Designing a minibinder for a Streptomyces MmcQ/YjbR family protein

The target is a Streptomyces DNA-binding protein of the MmcQ/YjbR family. Its site spans strands and loops, with aromatic and basic side chains on display.

Target sequence: MDGQELQKIARDHTAALPGTDQEHRFDPDWELHKVGGKVFMLMTDMPGRPVVILKADPDDATALRKQYADITPGYHMNKGHWITMQGGDIIDAKLVKELVTDSYRLVAGALPKAKQPVDPHTHNPHA

Starting binder, 84 residues: MKLSKKEVVELIEEIVEELAKEGVDISDIDLKKYIEIYEKTDGEILNFAFDVLDDFAKSKNPKLREIIFKDLDKFLSKFSEYEQ

The predicted pose of the binder on its target:
Amino acid sequence: MDGQELQKIARDHTAALPGTDQEHRFDPDWELHKVGGKVFMLMTDMPGRPVVILKADPDDATALRKQYADITPGYHMNKGHWITMQGGDIIDAKLVKELVTDSYRLVAGALPKAKQPVDPHTHNPHA
Amino acid sequence: MKLSKKEVVELIEEIVEELAKEGVDISDIDLKKYIEIYEKTDGEILNFAFDVLDDFAKSKNPKLREIIFKDLDKFLSKFSEYEQ
Repeated sequence: MDGQELQKIARDHTAALPGTDQEHRFDPDWELHKVGGKVFMLMTDMPGRPVVILKADPDDATALRKQYADITPGYHMNKGHWITMQGGDIIDAKLVKELVTDSYRLVAGALPKAKQPVDPHTHNPHA
Repeated sequence: MKLSKKEVVELIEEIVEELAKEGVDISDIDLKKYIEIYEKTDGEILNFAFDVLDDFAKSKNPKLREIIFKDLDKFLSKFSEYEQ
């Protein structure tokens, strides 16, 4: 998967998540994706390669970096809580969507409850 | 955690000092402006970081824009140290 394909998959998946907003900042373009006003995903082409930067629990971030050569510490971010994904042969669409959703849930779950989007995965059966 | 007004100024002073080391003319940078920018972000440090860097990038000083672009990872890292 190349880095532009990686970013397209992450962007398209994020657009389907409830309550997300996209902003373009700074030139060259940084894409900031937010839920409840807080950033959960960043994308940029610096330093000349497309990357997706996501939040993760510190234990998960450590495990992901050990398992995937194309996942590195969030170099531009707090290294204990952020990971950087780049294009590579090991990264696939399923993993990208999973990690985007995980980052979204971490950030959304930390919002005040009144600001949290309605989660379509909420199990609220007629009980 | 929210930064105090003094901590905001100190953070911006660190960034401005790095710009000066790169040869950027910093004489037009008003440090107190960034207290107001921080308050508008309701203490969200990543939003603050990008607002500050956007403000620097709009400067009429083309060298300021060039250095921020070259060293963006260094500047973002300083802000991200305060993320909660």

All structures and binding outcomes here are computed, not measured. Each step mutates the binder and compares it with the baseline, the best design so far.

1. Problem: Binder F50 nestles among target R25, W30, L32 and L42, and binder L76 meets target W30 and H76. Is F50A+L76H good or bad for predicted binding? Solution: Very bad. No reliable pose emerges. Stripping away hydrophobic contact probably explains this, though neither mutation is tested alone.

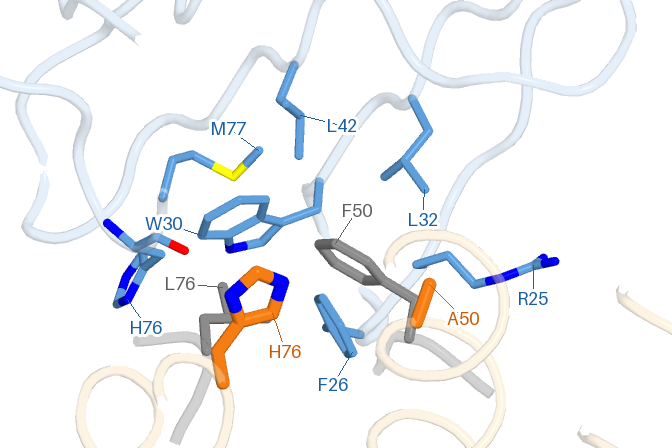
F50A+L76H near target W30, L32 and L42, with old side chains gray, new ones orange and target residues blue. Throughout, dashed lines are the polar contacts of just the one model drawn; a bond that most other predictions lack is treated as absent in the text.

2. Problem: Binder E44 touches target K38, and D54 pairs with target R25. Does predicted binding drop with E44D+D54E? Solution: No, it climbs, and both mutations join the baseline. D44 adds a hydrogen bond to the target V39 backbone. The longer E54 keeps its salt bridge and reaches the target F26 backbone. Either could be responsible.

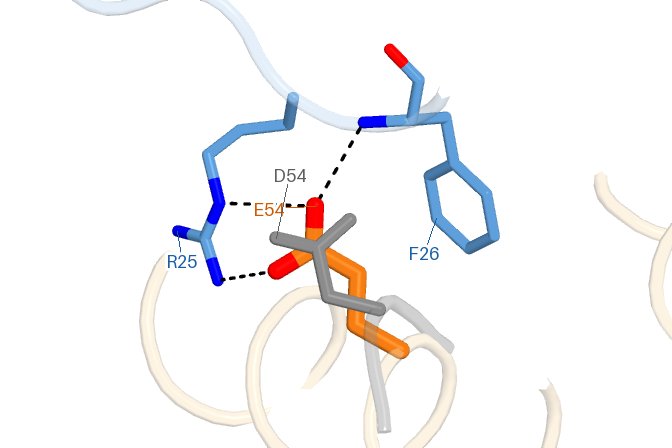
D54E with target R25 and F26.

3. Problem: Binder L72 contacts target F26 and W30, D73 target Y75 and H76, and S80 target M77 and N78. Is L72P+D73G+S80A bad news for predicted binding? Solution: It is neutral news, and the baseline stays. P72 keeps target F26, A80 keeps target M77, and G73 only grazes the surface. The lost contacts may be dispensable, or the effects may cancel.

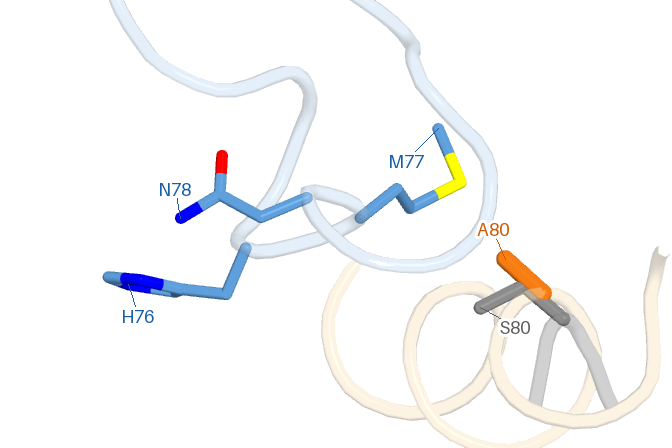
S80A with target H76, M77 and N78.

4. Problem: Binder F69 leans on target F26. Is F69K likely to reinforce the interaction? Solution: No, it is likely left as is, so the baseline stands. The lysine finds no lasting partner, suggesting that the phenylalanine contributes little.

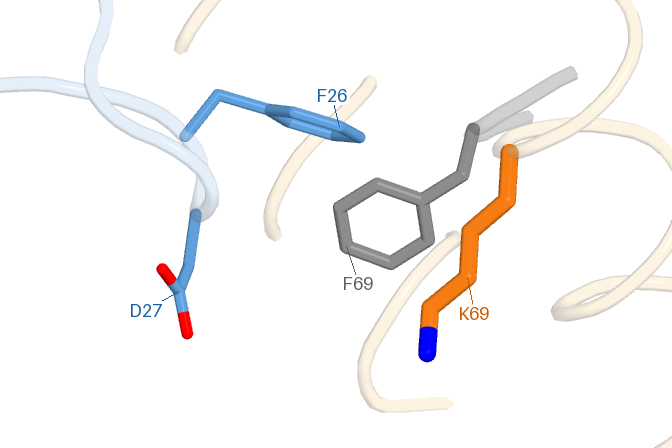
F69K with target F26 and D27.

5. Problem: Binder N47 hydrogen-bonds to target K34 and G37, F69 touches target F26, and L76 touches target W30. How does N47H+F69Y+L76H compare in predicted affinity? Solution: It falls short of the baseline. Y69 gains a bond to the target D27 backbone, but H47 loses asparagine's bonds, and the histidine at 76 trades target W30 for target H76. Binder D42 and D44 also release target K38 and V39, and these losses plausibly outweigh the gains.

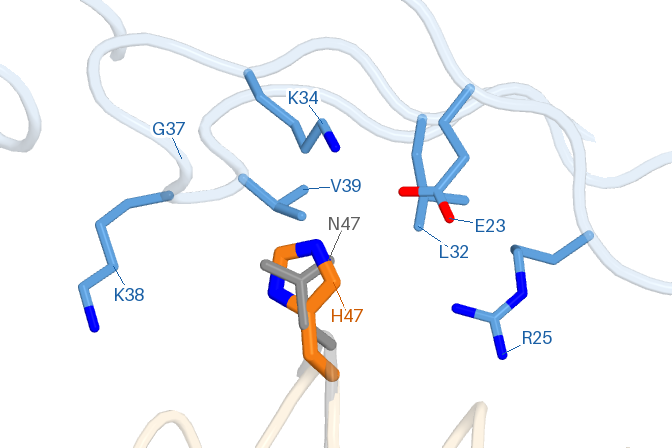
N47H with target K34, G37 and K38.

6. Problem: Binder D51 pairs with target R25, D73 meets target Y75 and H76, and L76 meets target W30. Does D51E+D73E+L76F leave predicted binding better or worse? Solution: Worse. E51 retains the salt bridge, but E73 loses target H76, and F76 shifts to target F26. A ring may fit poorly where leucine sits.

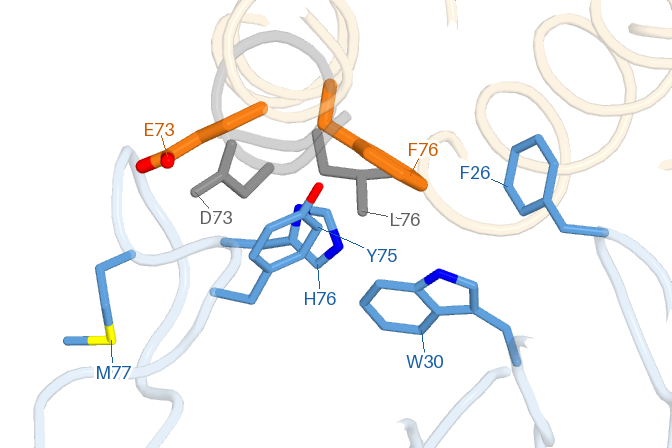
D73E+L76F with target F26, W30, Y75 and H76.

7. Problem: Binder I68 contacts target F26, D73 target Y75 and H76, and L76 target W30. Is I68L+D73A+L76R good or bad for predicted binding? Solution: Bad. L68 only brushes target F26, and A73 keeps just target H76. R76 still reaches target W30, but its charge may suit that hydrophobic patch poorly.

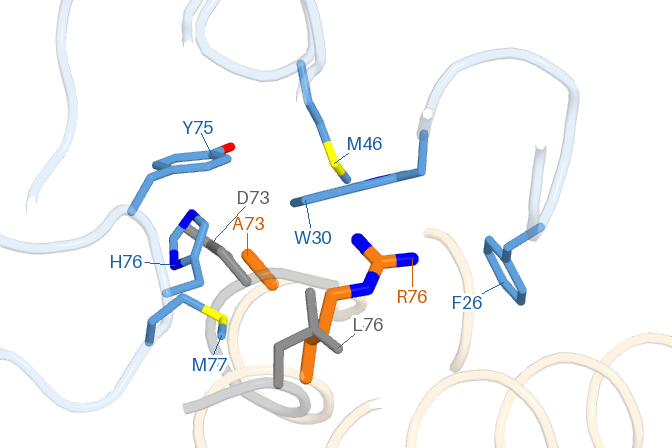
L76R+D73A with target W30, Y75 and H76.

8. Problem: Binder L46 lies against target V39, L42, M77 and W82, I67 has no regular partner, and D73 meets target Y75 and H76. Does predicted binding drop with L46P+I67V+D73G? Solution: No, it climbs sharply, and all three enter the baseline. P46 keeps target V39 and M77, while V67 stays clear. The G73 backbone and binder S77 now hydrogen-bond to target H76. Smaller residues may allow a closer fit, but no single mutation can take the credit.

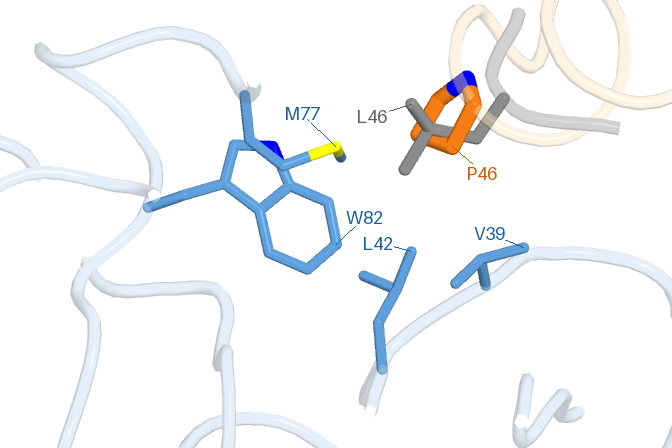
L46P with target V39, L42, M77 and W82.

9. Problem: Binder S80 sits against target M77 and N78. Is S80D bad news for predicted binding? Solution: Yes, it suffers badly. Aspartate bonds to the target backbone at N78 and K79, but binder Q84 loses its bond to target H81. Crowding or partly burying a charge here may cost more than the new bonds return.

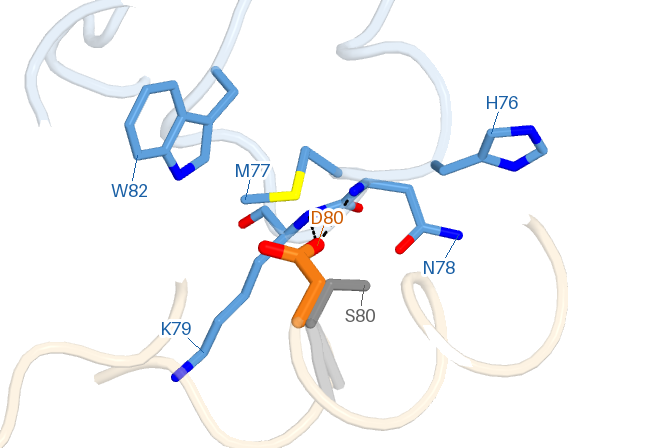
S80D with target M77, N78 and K79.

10. Problem: Binder D51 forms a salt bridge with target R25, and the Q84 backbone bonds to target H81. Is D51N+Q84M likely to reinforce the interaction? Solution: No, it is likely unchanged, and neither is kept. N51 still hydrogen-bonds to target R25, and M84 retains the backbone bond. The charge at 51 appears optional, perhaps because binder E54 also pairs with that arginine.

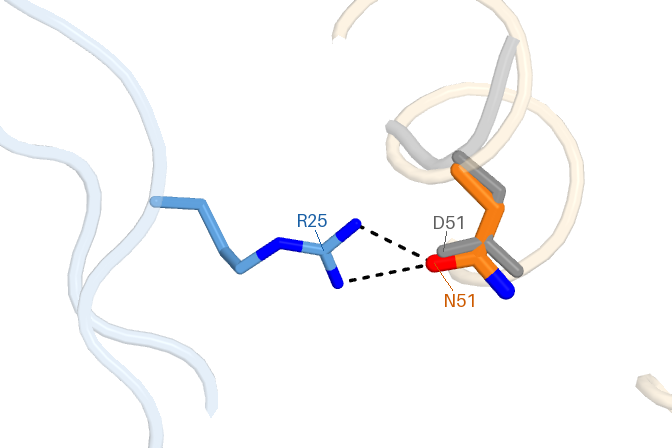
D51N with target R25.

11. Problem: Binder D44 engages target K38 and V39, and Q84 bonds to target H81. How does D44E+Q84S compare in predicted affinity? Solution: It closely matches the baseline, which stays. The hydrogen bonds to target V39 and H81 survive, so side-chain length seems to matter little at either position.

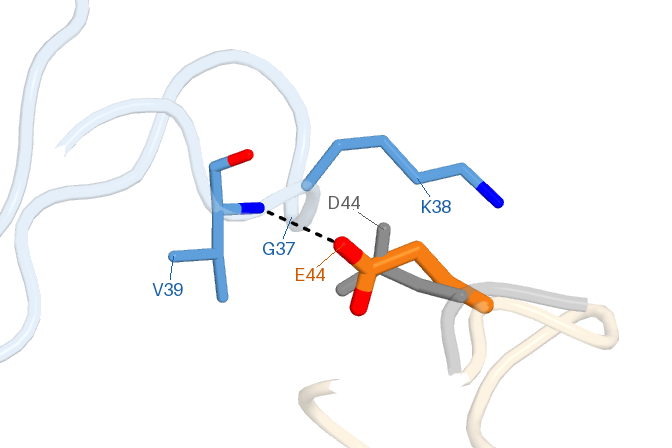
D44E with target K38 and V39.

12. Problem: Binder L72 touches target F26, G73 bonds to target H76, and L76 meets target W30 and H76. Does L72R+G73Q+L76H leave predicted binding better or worse? Solution: Much worse. R72 reaches target W30, but the histidine at 76 leaves it, and Q73 lacks glycine's backbone bond. Binder A57, I68 and F69 all lose target F26, suggesting that the larger polar residues disturb the fit.

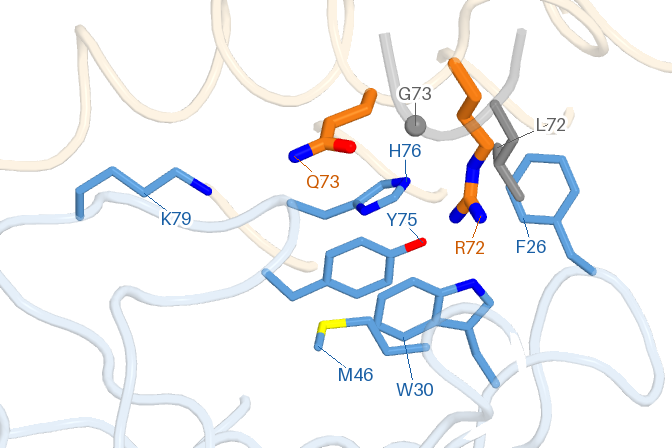
L72R+G73Q with target F26, W30, Y75 and H76.

13. Problem: Binder F69 touches target F26, while E83 pairs with target K55 and hydrogen-bonds to target W82. Is F69M+E83V good or bad for predicted binding? Solution: Very bad. M69 keeps its contact, but valine can make neither of those polar interactions. Since position 69 tolerates lysine in step 4, E83V is the likelier cause.

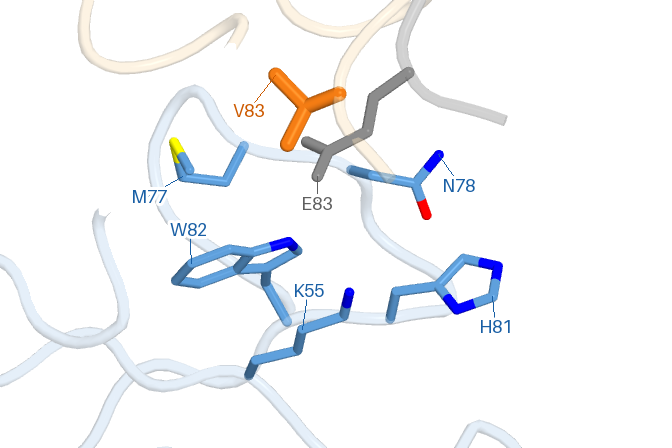
E83V with target K55, N78 and W82.

14. Problem: Binder N47 hydrogen-bonds to target K34 and the G37 backbone. Does predicted binding drop with N47A? Solution: No, it climbs, and A47 joins the baseline. Alanine only skims target K34, G37 and V39, so contacts do not explain the gain. Its preference for helices, or its small size, may help.

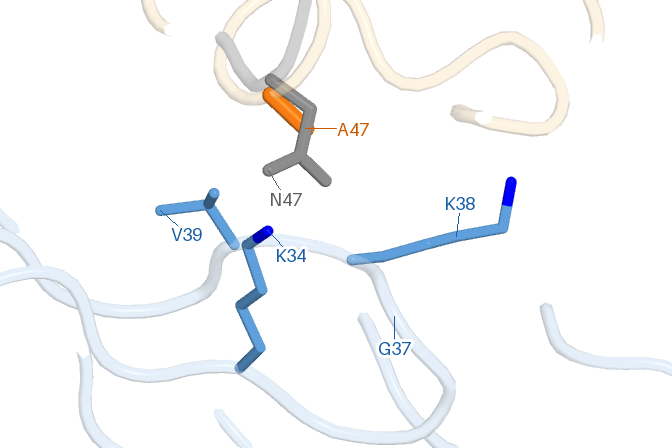
N47A with target K34, G37 and V39.

15. Problem: Binder L53 rests on target F26, and Q84 bonds to target H81. Is L53F+Q84R bad news for predicted binding? Solution: Yes, it suffers. F53 still meets target F26, but R84 loses the backbone bond, and binder P46 slips off target W82. Added bulk at either mutated position could be the cause.

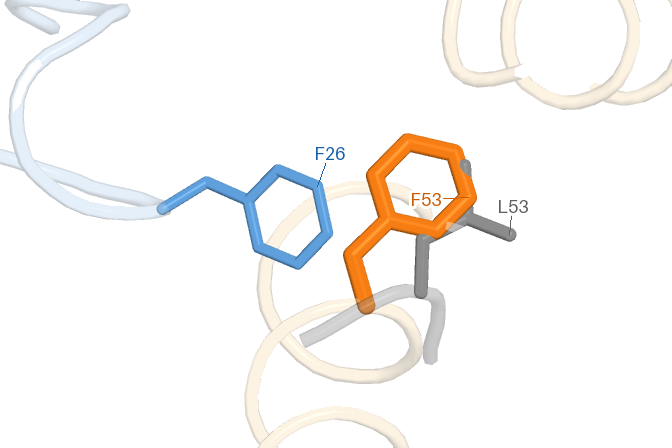
L53F with target F26.

16. Problem: Binder D42 engages target K38 and K115, D51 pairs with target R25, and S80 meets target M77 and N78. Is D42N+D51E+S80H likely to reinforce the interaction? Solution: No, it is likely severely undermined. E51 keeps its salt bridge, but neutral N42 loses the one to target K115, and H80 loses target N78. As in step 9, position 80 may lack room.

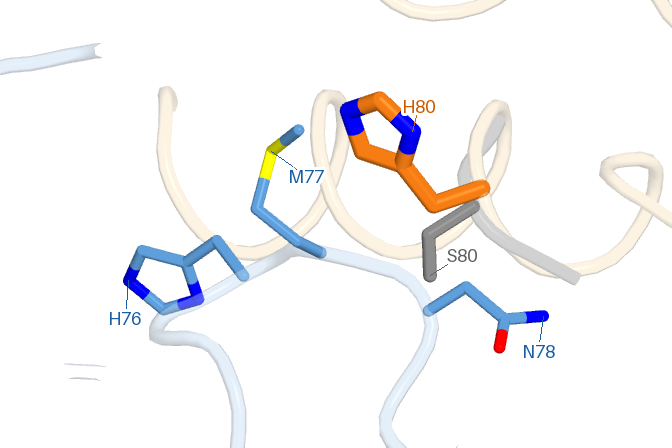
S80H with target H76, M77 and N78.

17. Problem: Binder E18 has no regular target contact, and the G73 backbone bonds to target H76. How does E18N+G73D compare in predicted affinity? Solution: It falls short of the baseline. N18 stays clear, while D73 touches target H76 without the backbone bond. That loss is the likelier cause.

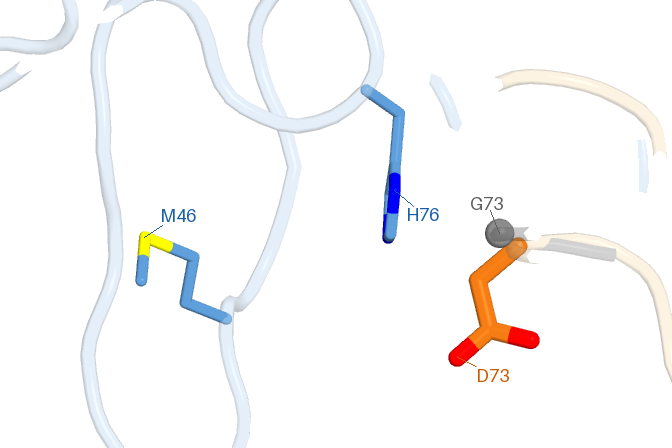
G73D with target M46 and H76.

The best design overall comes from step 14 and carries E44D+L46P+N47A+D54E+I67V+D73G. It has a confidently modelled interface and is predicted to bind far better than the start.

Final binder: MKLSKKEVVELIEEIVEELAKEGVDISDIDLKKYIEIYEKTDGDIPAFAFDVLEDFAKSKNPKLREVIFKDLGKFLSKFSEYEQ

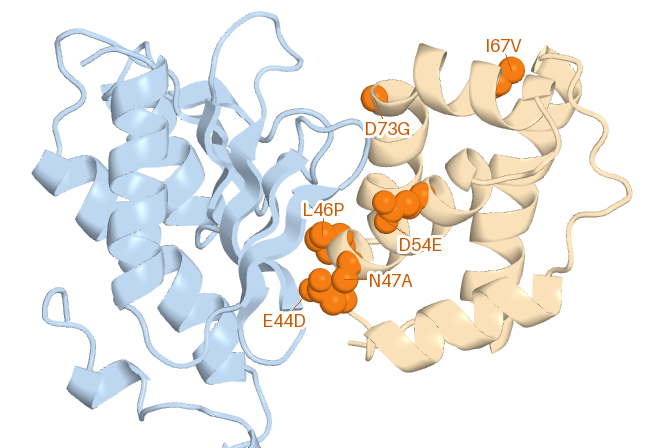
The final complex, with the target pale blue, the binder pale orange and side chains that differ from the start as orange spheres.

The predictions favor a hydrophobic center: binder F50 among target F26, W30, L32 and L42, leucines at 53 and 72 against target F26, and L76 against target W30. Every variant replacing L76 fares worse, though always alongside other mutations. Binder P46 covers target V39, M77 and W82.

Around that center, the predictions favor acids facing the target's basic residues: binder D42 for target K115, E54 for R25 and E83 for K55. Small residues suit binder positions 47, 73 and 80, while 44, 51 and 69 accept some variety. The changes to avoid are shrinking F50, removing the acid at 83, and putting bulk or charge at 73, 76 or 80.